# Side-chain choices for a minibinder against a Legionella ankyrin repeat protein

This site on a Legionella ankyrin repeat protein poses a mixed chemical problem. Its loops and helices present aromatic and aliphatic side chains among polar and charged ones, so a binder must cover the oily surfaces without leaving polar groups short of partners.

Target sequence: MKLIEYVRSKNINEVETRLSNSYIEDKEINDAFQEACGLGYSNFVELFLNDKRVNPSSPSIQAIDYSFSPSLTDSFGLQQACYNGHLDIVDLLLKDKRSDPSAGDYRCIKLIVDKAESNNNYKQILQKLTDYCWNNYLDYRTGLGDKLSAKIDTILAKDTYNSDESYSIRHHK

Starting 90-residue minibinder: MELTSAQQFQLIVVPNDIYYESLDYVDDIEEILEDEEDPELEEIKEELEFIIDFLENEEPTVEDLNEFGEYLEYAKPIVEERMREYRRRR

Co-folded model of the target and the binder:
């Protein structure tokens, strides 16, 4: 039984045992890692990130046979965590620093920007992604273009203004 | 066999990419067509606009995505070469 099946069944003890006692191909470990990211299983994601065989920037393995060549790109785990709203996993992956938010022309941002207009969990993910890009010299504004960048600025400016604790404390409501 | 979360996510990624690529190419074509007449680019723009409208209003099948993806592979070298020529003249 492959490692991904133990992730799906939430069997963390078997995953720990397999990682400790078995030779496992890099593909098998990275498939299981991506599954944990998509499912929101933060305890599995932490476990995998501590294993040297895991590549958090790994691409997706094409599962659907298309008549053309889709770009599935690297850092699929981060994209899944973003799309599915798993803020805690996004935090883990960005702290780890091996995932690349710019993958797929900033697909992780494109997937969530509309959701972030009306959902605070996605707004927080968007804030974390853009802060990370700023701190790591990823020019998401040029990559996304003027329209999408302006939309992002509007969404986050309200959140940034409201989260200025020093200003808010001085003018206590 | 059930699809994994990653495999199910591909069903989101592929149409999302087709949608944004089509939007980007329409923007590129519109930039050229403001200055030049190009019947081939007009036809490509119309097909890309159909794809965009479809993806905004319908759930695509794998067959739909194959049709759209194949069209983008056909259109891409044409649009990109015309954009390079257009930008070189500017």
């Amino acid at each position: 039984m492959k490692l991904i099946e133990y992730v799906r069944s939430k069997n963390i003890n078997e995953v720990e045992t397999r990682l400790s006692n078995s030779y496992i191909e890099d593909k098998e470990i990275n498939d299981a890692f991506q599954e944990a990211c998509g499912l929101g299983y933060s305890n599995f994601v932490e476990l995998f990130l501590n294993d040297k065989r895991v590549n958090p920037s790994s691409p997706s393995i094409q599962a659907i046979d298309y008549s053309f060549s889709p770009s599935l790109t690297d850092s699929f785990g981060l994209q899944q965590a973003c799309y599915n709203g798993h803020l805690d996993i996004v935090d883990l992956l960005l702290k780890d620093k091996r995932s690349d938010p710019s993958a797929g022309d900033y697909r992780c941002i494109k997937l969530i920007v509309d959701k972030a207009e009306s959902n605070n969990n996605y707004k927080q993910i968007l804030q974390k992604l853009t802060d990370y890009c700023w701190n790591n010299y990823l020019d998401y504004r040029t990559g996304l273009g003027d329209k999408l960048s302006a939309k992002i600025d509007t969404i986050l400016a309200k959140d940034t203004y409201n989260s200025d604790e020093s200003y808010s404390i001085r003018h206590h409501k | 066999m059930e699809l994994t979360s990653a495999q199910q996510f591909q069903l989101i990624v592929v149409p999302n990419d087709i949608y944004y690529e089509s939007l980007d190419y329409v923007d590129d074509i519109e930039e050229i067509l403001e200055d030049e007449e190009d019947p081939e680019l007009e036809e490509i723009k119309e097909e890309l606009e159909f794809i965009i409208d479809f993806l905004e209003n319908e759930e695509p099948t794998v067959e739909d995505l194959n049709e759209f993806g194949e069209y983008l592979e056909y259109a891409k070298p044409i649009v990109e070469e015309r954009m390079r020529e257009y930008r070189r003249r500017r």

All structures and binding effects described here were computed, not measured. Each mutant was compared with the template, the best design up to that point. The starting binder met the target mainly through its own helices 1 and 3.

## 1. Val14→Phe

Val14→Phe left predicted binding essentially unchanged. In helix 1, valine lay against target Tyr66, Phe68 and Pro70. Phenylalanine exchanged the Phe68 contact for one with target Leu72, apparently an even trade, and the template kept valine.

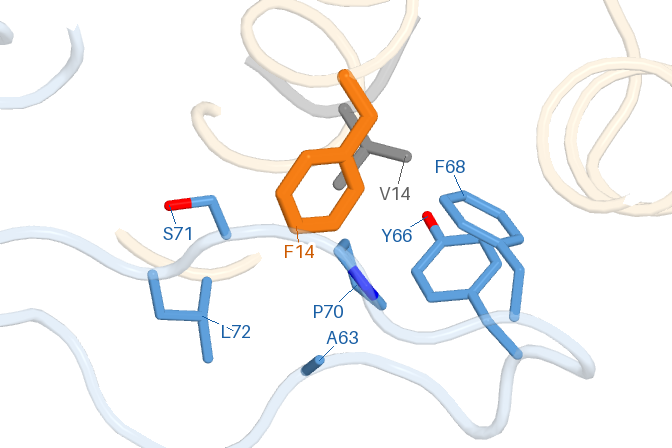
Val14→Phe, with the old side chain gray, the new one orange, and target Ala63, Tyr66, Phe68, Pro70, Ser71 and Leu72 blue. The close-ups each come from a single predicted structure, whose polar contacts are dashed; the text follows the consensus of the predictions, so the two can differ.

## 2. Leu65→Phe/Glu73→Trp

Leu65→Phe/Glu73→Trp came out far behind in the prediction. In helix 3, Leu65 had touched target Tyr66, while Glu73 had met target Phe68 and hydrogen-bonded to the backbone of target Ser69. The mutant could not be placed reliably. The larger rings may have crowded this target loop, but their separate effects were unresolved.

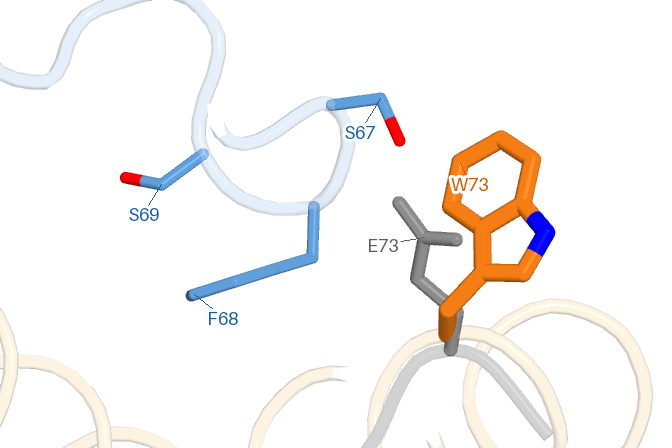
Glu73→Trp beside target Ser67, Phe68 and Ser69.

## 3. Glu73→Leu

Glu73→Leu was expected to reduce affinity. Leucine touched target Ser67 and Phe68, but its side chain could not hydrogen-bond to target Ser69. The binder shifted, gaining some contacts and losing others, including that of its Leu11 with target Ile64. The glutamate's hydrogen bond may have helped hold it in register.

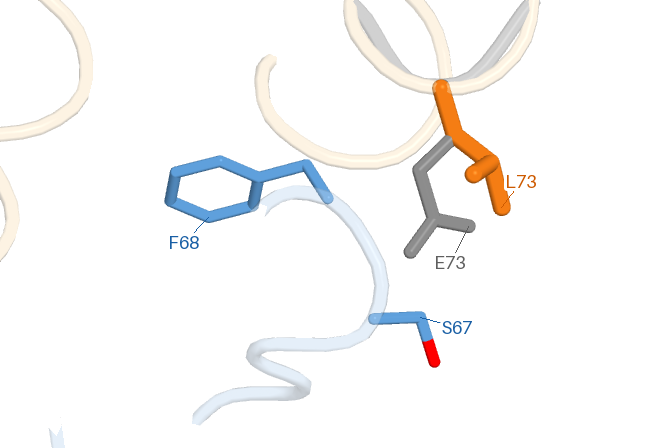
Glu73→Leu near target Ser67 and Phe68, with the old binder superimposed on the new pose.

## 4. Thr4→Glu

Predicted affinity decreased sharply with Thr4→Glu. Threonine, in the loop before helix 1, had rested against target Arg8. Although glutamate might seem a natural partner for arginine, no dependable bound arrangement emerged, leaving the loss unexplained.

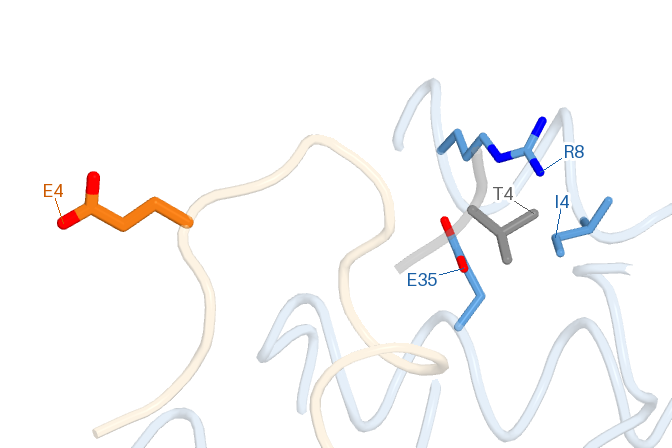
Thr4→Glu near target Ile4, Arg8 and Glu35, with the mutant superimposed on the template's pose.

## 5. Ile12→Phe

The Ile12→Phe mutant was predicted to bind more weakly. This helix 1 position kept its contact with target Tyr83 and now reached target Leu111, which binder Asn16 no longer touched. The ring may therefore have displaced a useful neighbor.

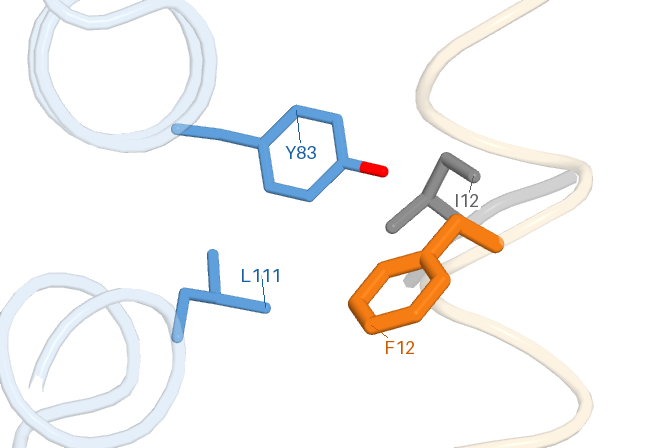
Ile12→Phe with target Tyr83 and Leu111.

## 6. Tyr19→Lys

Predicted affinity increased with Tyr19→Lys. Tyrosine at this helix 1 position had lacked a consistent partner, whereas lysine formed a salt bridge with target Asp114. Binder Asp27 also gained a salt bridge with target Lys147, and binder Ile18 met target Phe68. A long, positively charged side chain plausibly reached the aspartate and helped seat the helix. This mutant became the template.

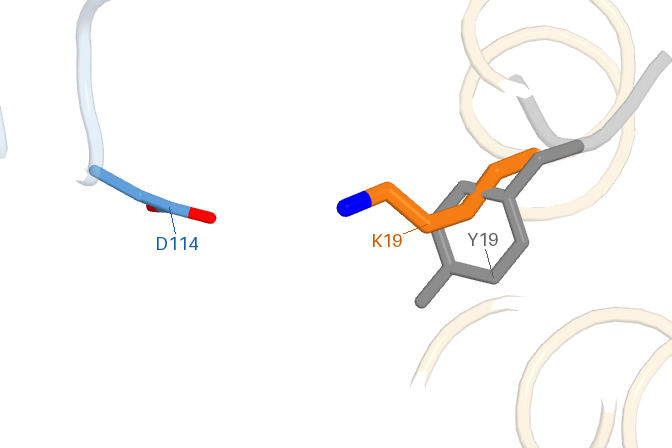
Tyr19→Lys with target Asp114.

## 7. Phe9→Val

Phe9→Val came out behind the new template in the prediction. From helix 1, the ring had spanned target Phe76, Gln79, Gln80, Tyr83 and Leu111. Valine reached only Phe76 and Gln80. Although binder Val13 picked up target Leu111, the smaller side chain probably covered too little of this broad patch.

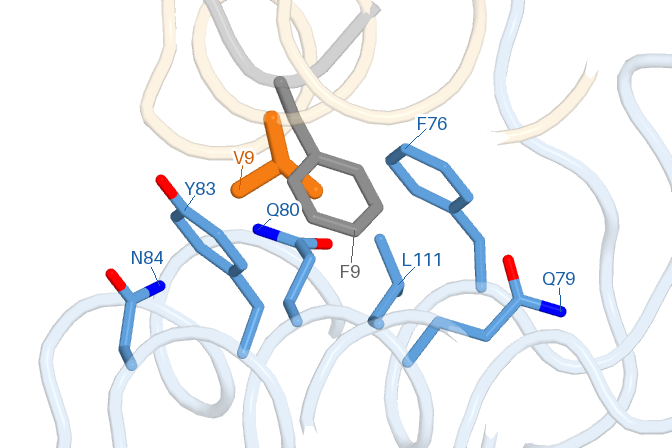
Phe9→Val among target Phe76, Gln79, Gln80, Tyr83, Asn84 and Leu111.

## 8. Asp17→Leu/Tyr20→Glu

Asp17→Leu/Tyr20→Glu greatly reduced predicted binding. In helix 1, position 17 traded a salt bridge with target Arg107 for contact with target Leu111. Binder Tyr20 had lain against target Lys110 and Leu148, while its replacement put a negative charge near target Asp114. The binder shifted, and its Phe9 lost much of its patch. Repulsion and lost packing may both have contributed.

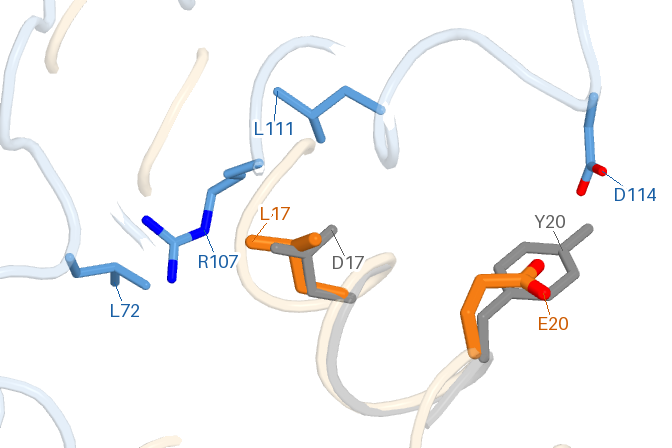
Asp17→Leu/Tyr20→Glu near target Leu72, Arg107, Leu111 and Asp114, with the old binder superimposed on the new pose.

## 9. Tyr20→Leu

With Tyr20→Leu, the binder was predicted to bind much more weakly. Leucine kept no lasting contact with target Lys110 or Leu148, and the salt bridge from binder Lys19 to target Asp114 disappeared. Hydrophobicity alone seemed insufficient here: the reach and flat face of tyrosine probably supported this whole stretch of helix.

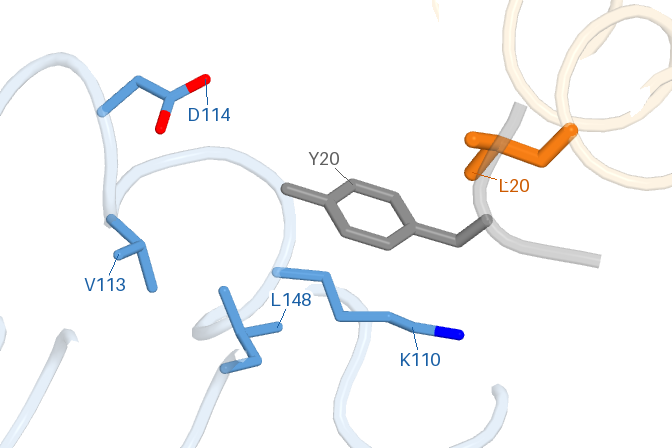
Tyr20→Leu with target Lys110, Val113, Asp114 and Leu148.

## 10. Asn66→Trp/Gly69→Tyr

Asn66→Trp/Gly69→Tyr was expected to reduce affinity. In helix 3, asparagine had touched target Tyr66 and hydrogen-bonded to the backbone and side chain of target Ser67, while glycine only grazed target Phe68. Both new rings met Phe68, but those hydrogen bonds vanished and binder Ile18 lost its contact with Phe68. The added bulk apparently did not repay what it displaced, though neither substitution was tested alone.

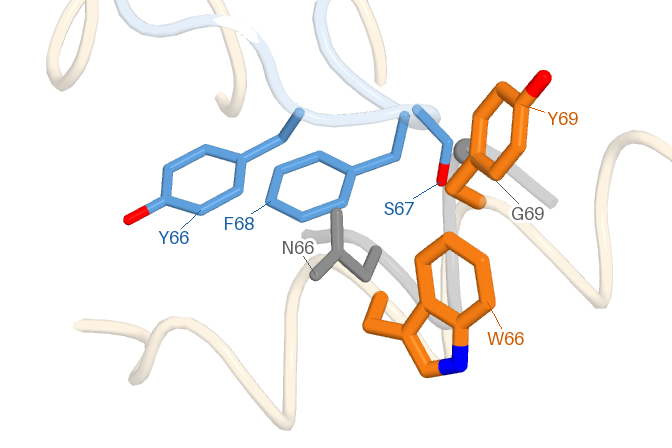
Asn66→Trp/Gly69→Tyr beside target Tyr66, Ser67 and Phe68.

## 11. Gln10→His

Gln10→His came out about level in the prediction. In helix 1, histidine preserved glutamine's contacts with target Gln62 and Phe76 but not with target Leu72. A polar side chain of similar size seemed an adequate substitute, and the template retained glutamine.

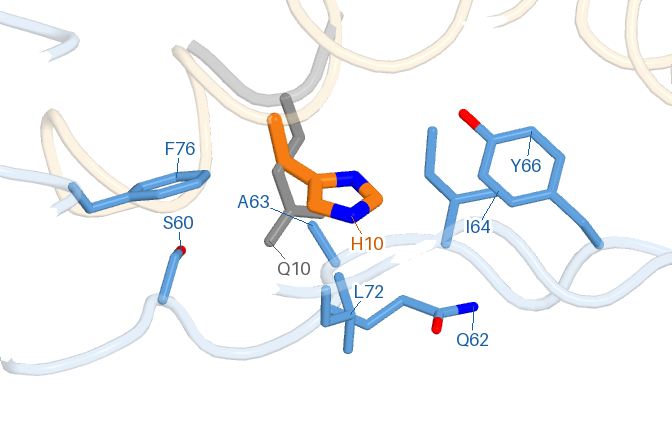
Gln10→His among target residues including Ser60, Gln62, Leu72 and Phe76.

## 12. Leu65→Phe

On its own, Leu65→Phe lowered predicted affinity. Phenylalanine touched target Tyr66 as leucine had, but binder Val14 lost target Phe68, and binder Glu73 lost its hydrogen bond to target Ser69. The ring probably disturbed the surrounding fit, which may also have contributed in mutant 2.

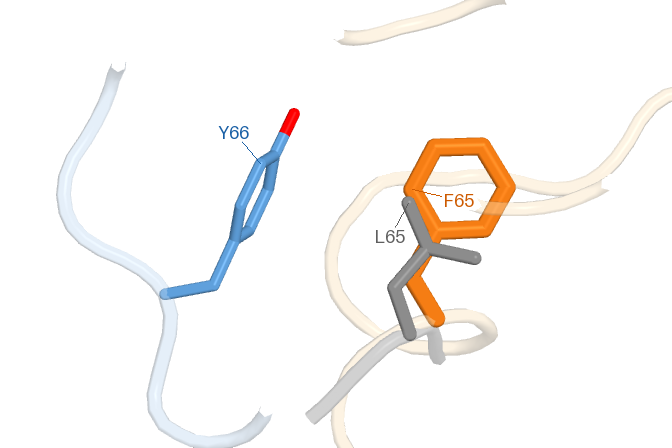
Leu65→Phe next to target Tyr66.

## 13. Val14→Phe

Made on the template carrying Lys19, Val14→Phe reduced predicted binding. The ring retained valine's contacts with target Tyr66, Phe68 and Pro70, but binder Ile18, Val62 and Leu65 lost target Phe68, Ile64 and Tyr66, respectively. The same substitution had been neutral in mutant 1, before the Ile18 contact existed, so this template may have had more to lose from crowding.

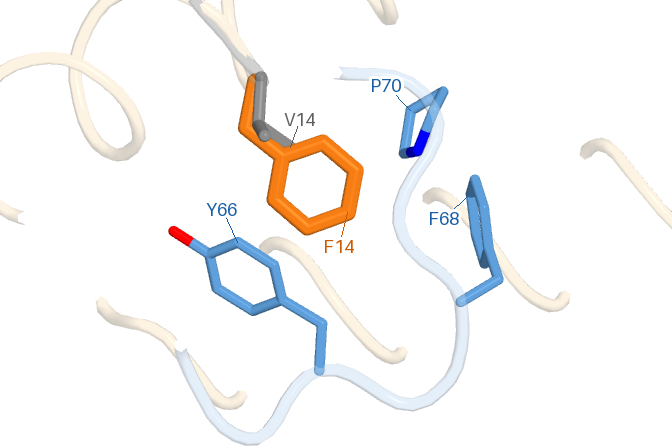
Val14→Phe with target Tyr66, Phe68 and Pro70.

## 14. Phe9→His/Leu11→Glu

Predicted affinity fell steeply with Phe9→His/Leu11→Glu, and the modelled complex was too uncertain to interpret. In helix 1, Phe9 had covered the patch around target Phe76 and Tyr83, and Leu11 had touched target Ile64. Polar replacements would plausibly be costly to bury against these surfaces, although either could have caused most of the loss.

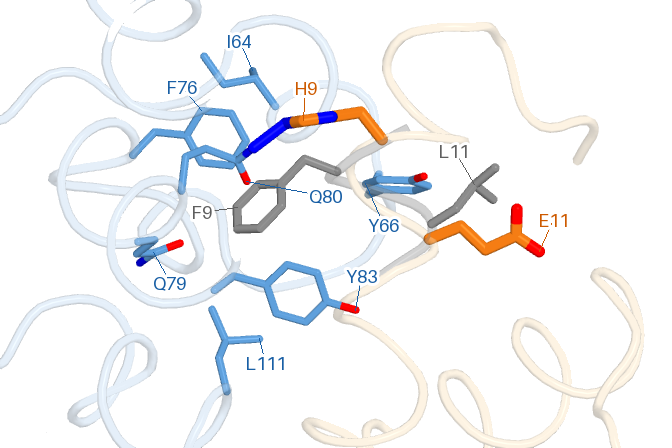
Phe9→His/Leu11→Glu with target residues including Ile64, Phe76, Tyr83 and Leu111.

## 15. Gln10→Trp/Tyr20→Gln

The Gln10→Trp/Tyr20→Gln mutant was predicted to bind far more weakly. It had no trustworthy placement, so only the old contacts offered clues. Tryptophan may have overfilled the space by target Gln62, Leu72 and Phe76. However, mutant 9 suggested that taking the tyrosine ring away from target Lys110 and Leu148 could have been enough.

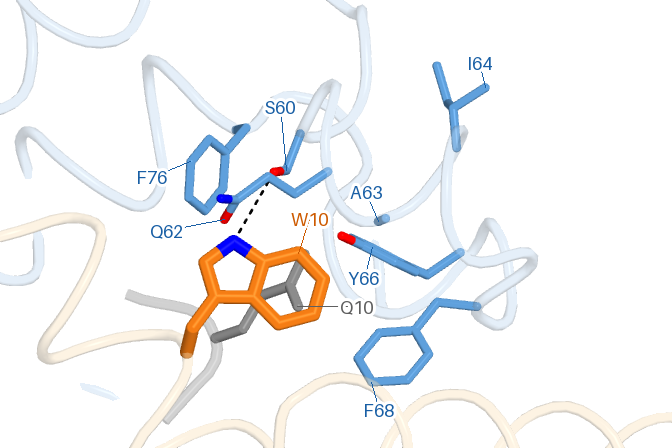
Gln10→Trp among target residues including Ser60, Gln62, Ile64 and Phe76.

## 16. Phe9→Leu/Ile12→Leu

Phe9→Leu/Ile12→Leu was expected to reduce affinity greatly. Binder Leu9 kept the ring's partners except target Leu111, and binder Leu12 still touched target Tyr83. These modest contact changes did not explain so large a loss, especially as valine at position 9 had shed more contacts at less cost. Side-chain shape at either position may have mattered.

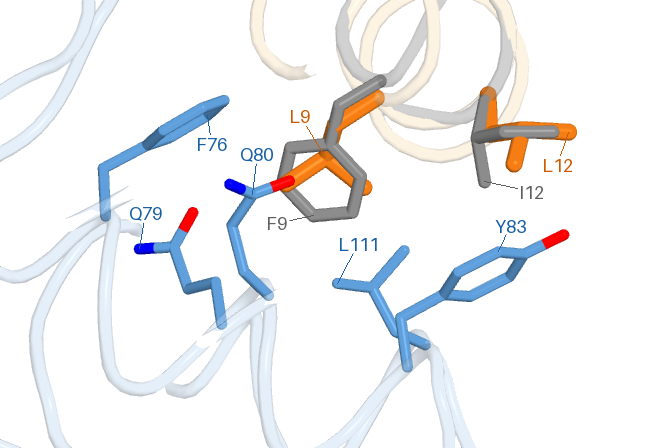
Phe9→Leu/Ile12→Leu with target Phe76, Gln79, Gln80, Tyr83 and Leu111.

## 17. Pro15→Ala/Asp17→Ala

The Pro15→Ala/Asp17→Ala mutant was predicted to bind more tightly. Position 15 had no persistent target partner before or after. Binder Ala17 gave up the salt bridge and only brushed target Ser71 and Arg107, while binder Asn16 gained hydrogen bonds to target Arg107 and the backbone of target Lys110. Alanine favors helices and proline disrupts them, so a more regular helix 1 may have positioned Asn16 better. Neither substitution could be credited separately, and both were carried forward.

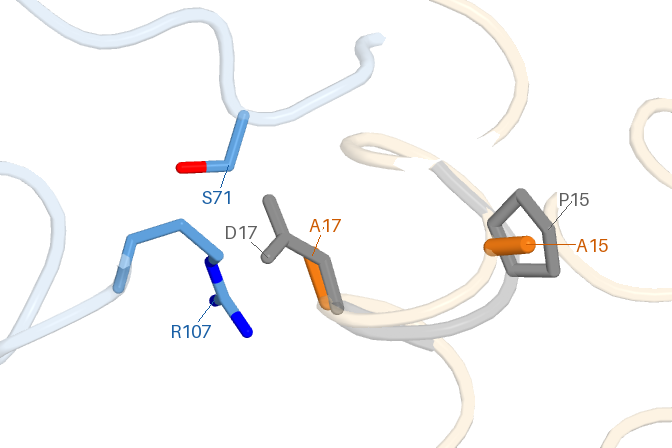
Pro15→Ala/Asp17→Ala with target Ser71 and Arg107.

## The resulting design and what the target favors

The best design was mutant 17, which carried Pro15→Ala/Asp17→Ala/Tyr19→Lys. It came out far ahead of the starting binder in the prediction, with a confidently modelled interface.

Final sequence: MELTSAQQFQLIVVANAIKYESLDYVDDIEEILEDEEDPELEEIKEELEFIIDFLENEEPTVEDLNEFGEYLEYAKPIVEERMREYRRRR

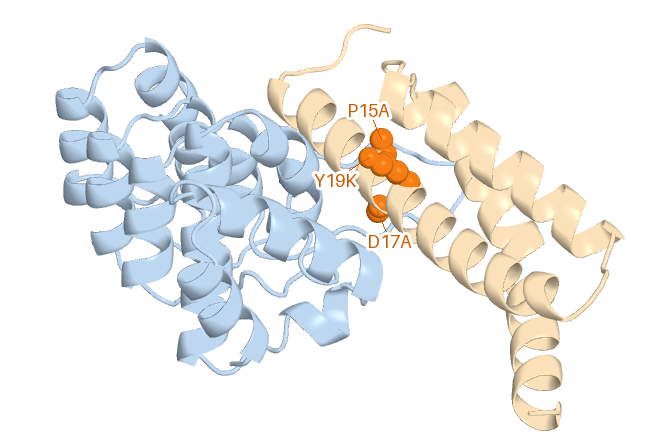
The whole final complex, with the target pale blue, the binder pale orange and side chains differing from the start as orange spheres.

Along binder helix 1, the predictions favored aromatic rings at positions 9 and 20: phenylalanine over target Phe76 and Tyr83, and tyrosine against target Lys110 and Leu148. They favored compact, branched side chains at binder positions 12 and 14, and lysine at 19 opposite target Asp114. Alanines at 15 and 17 were preferred as a pair, with binder Asn16 hydrogen-bonding to target Arg107.

Along helix 3, the predictions favored keeping leucine at 65 and the polar Asn66 and Glu73, which hydrogen-bonded to target Ser67 and Ser69, respectively. They argued against adding large rings beside the target loop bearing Tyr66 and Phe68, shrinking the binder's Phe9 or Tyr20, and placing glutamate at binder position 4 or, less certainly, near target Asp114.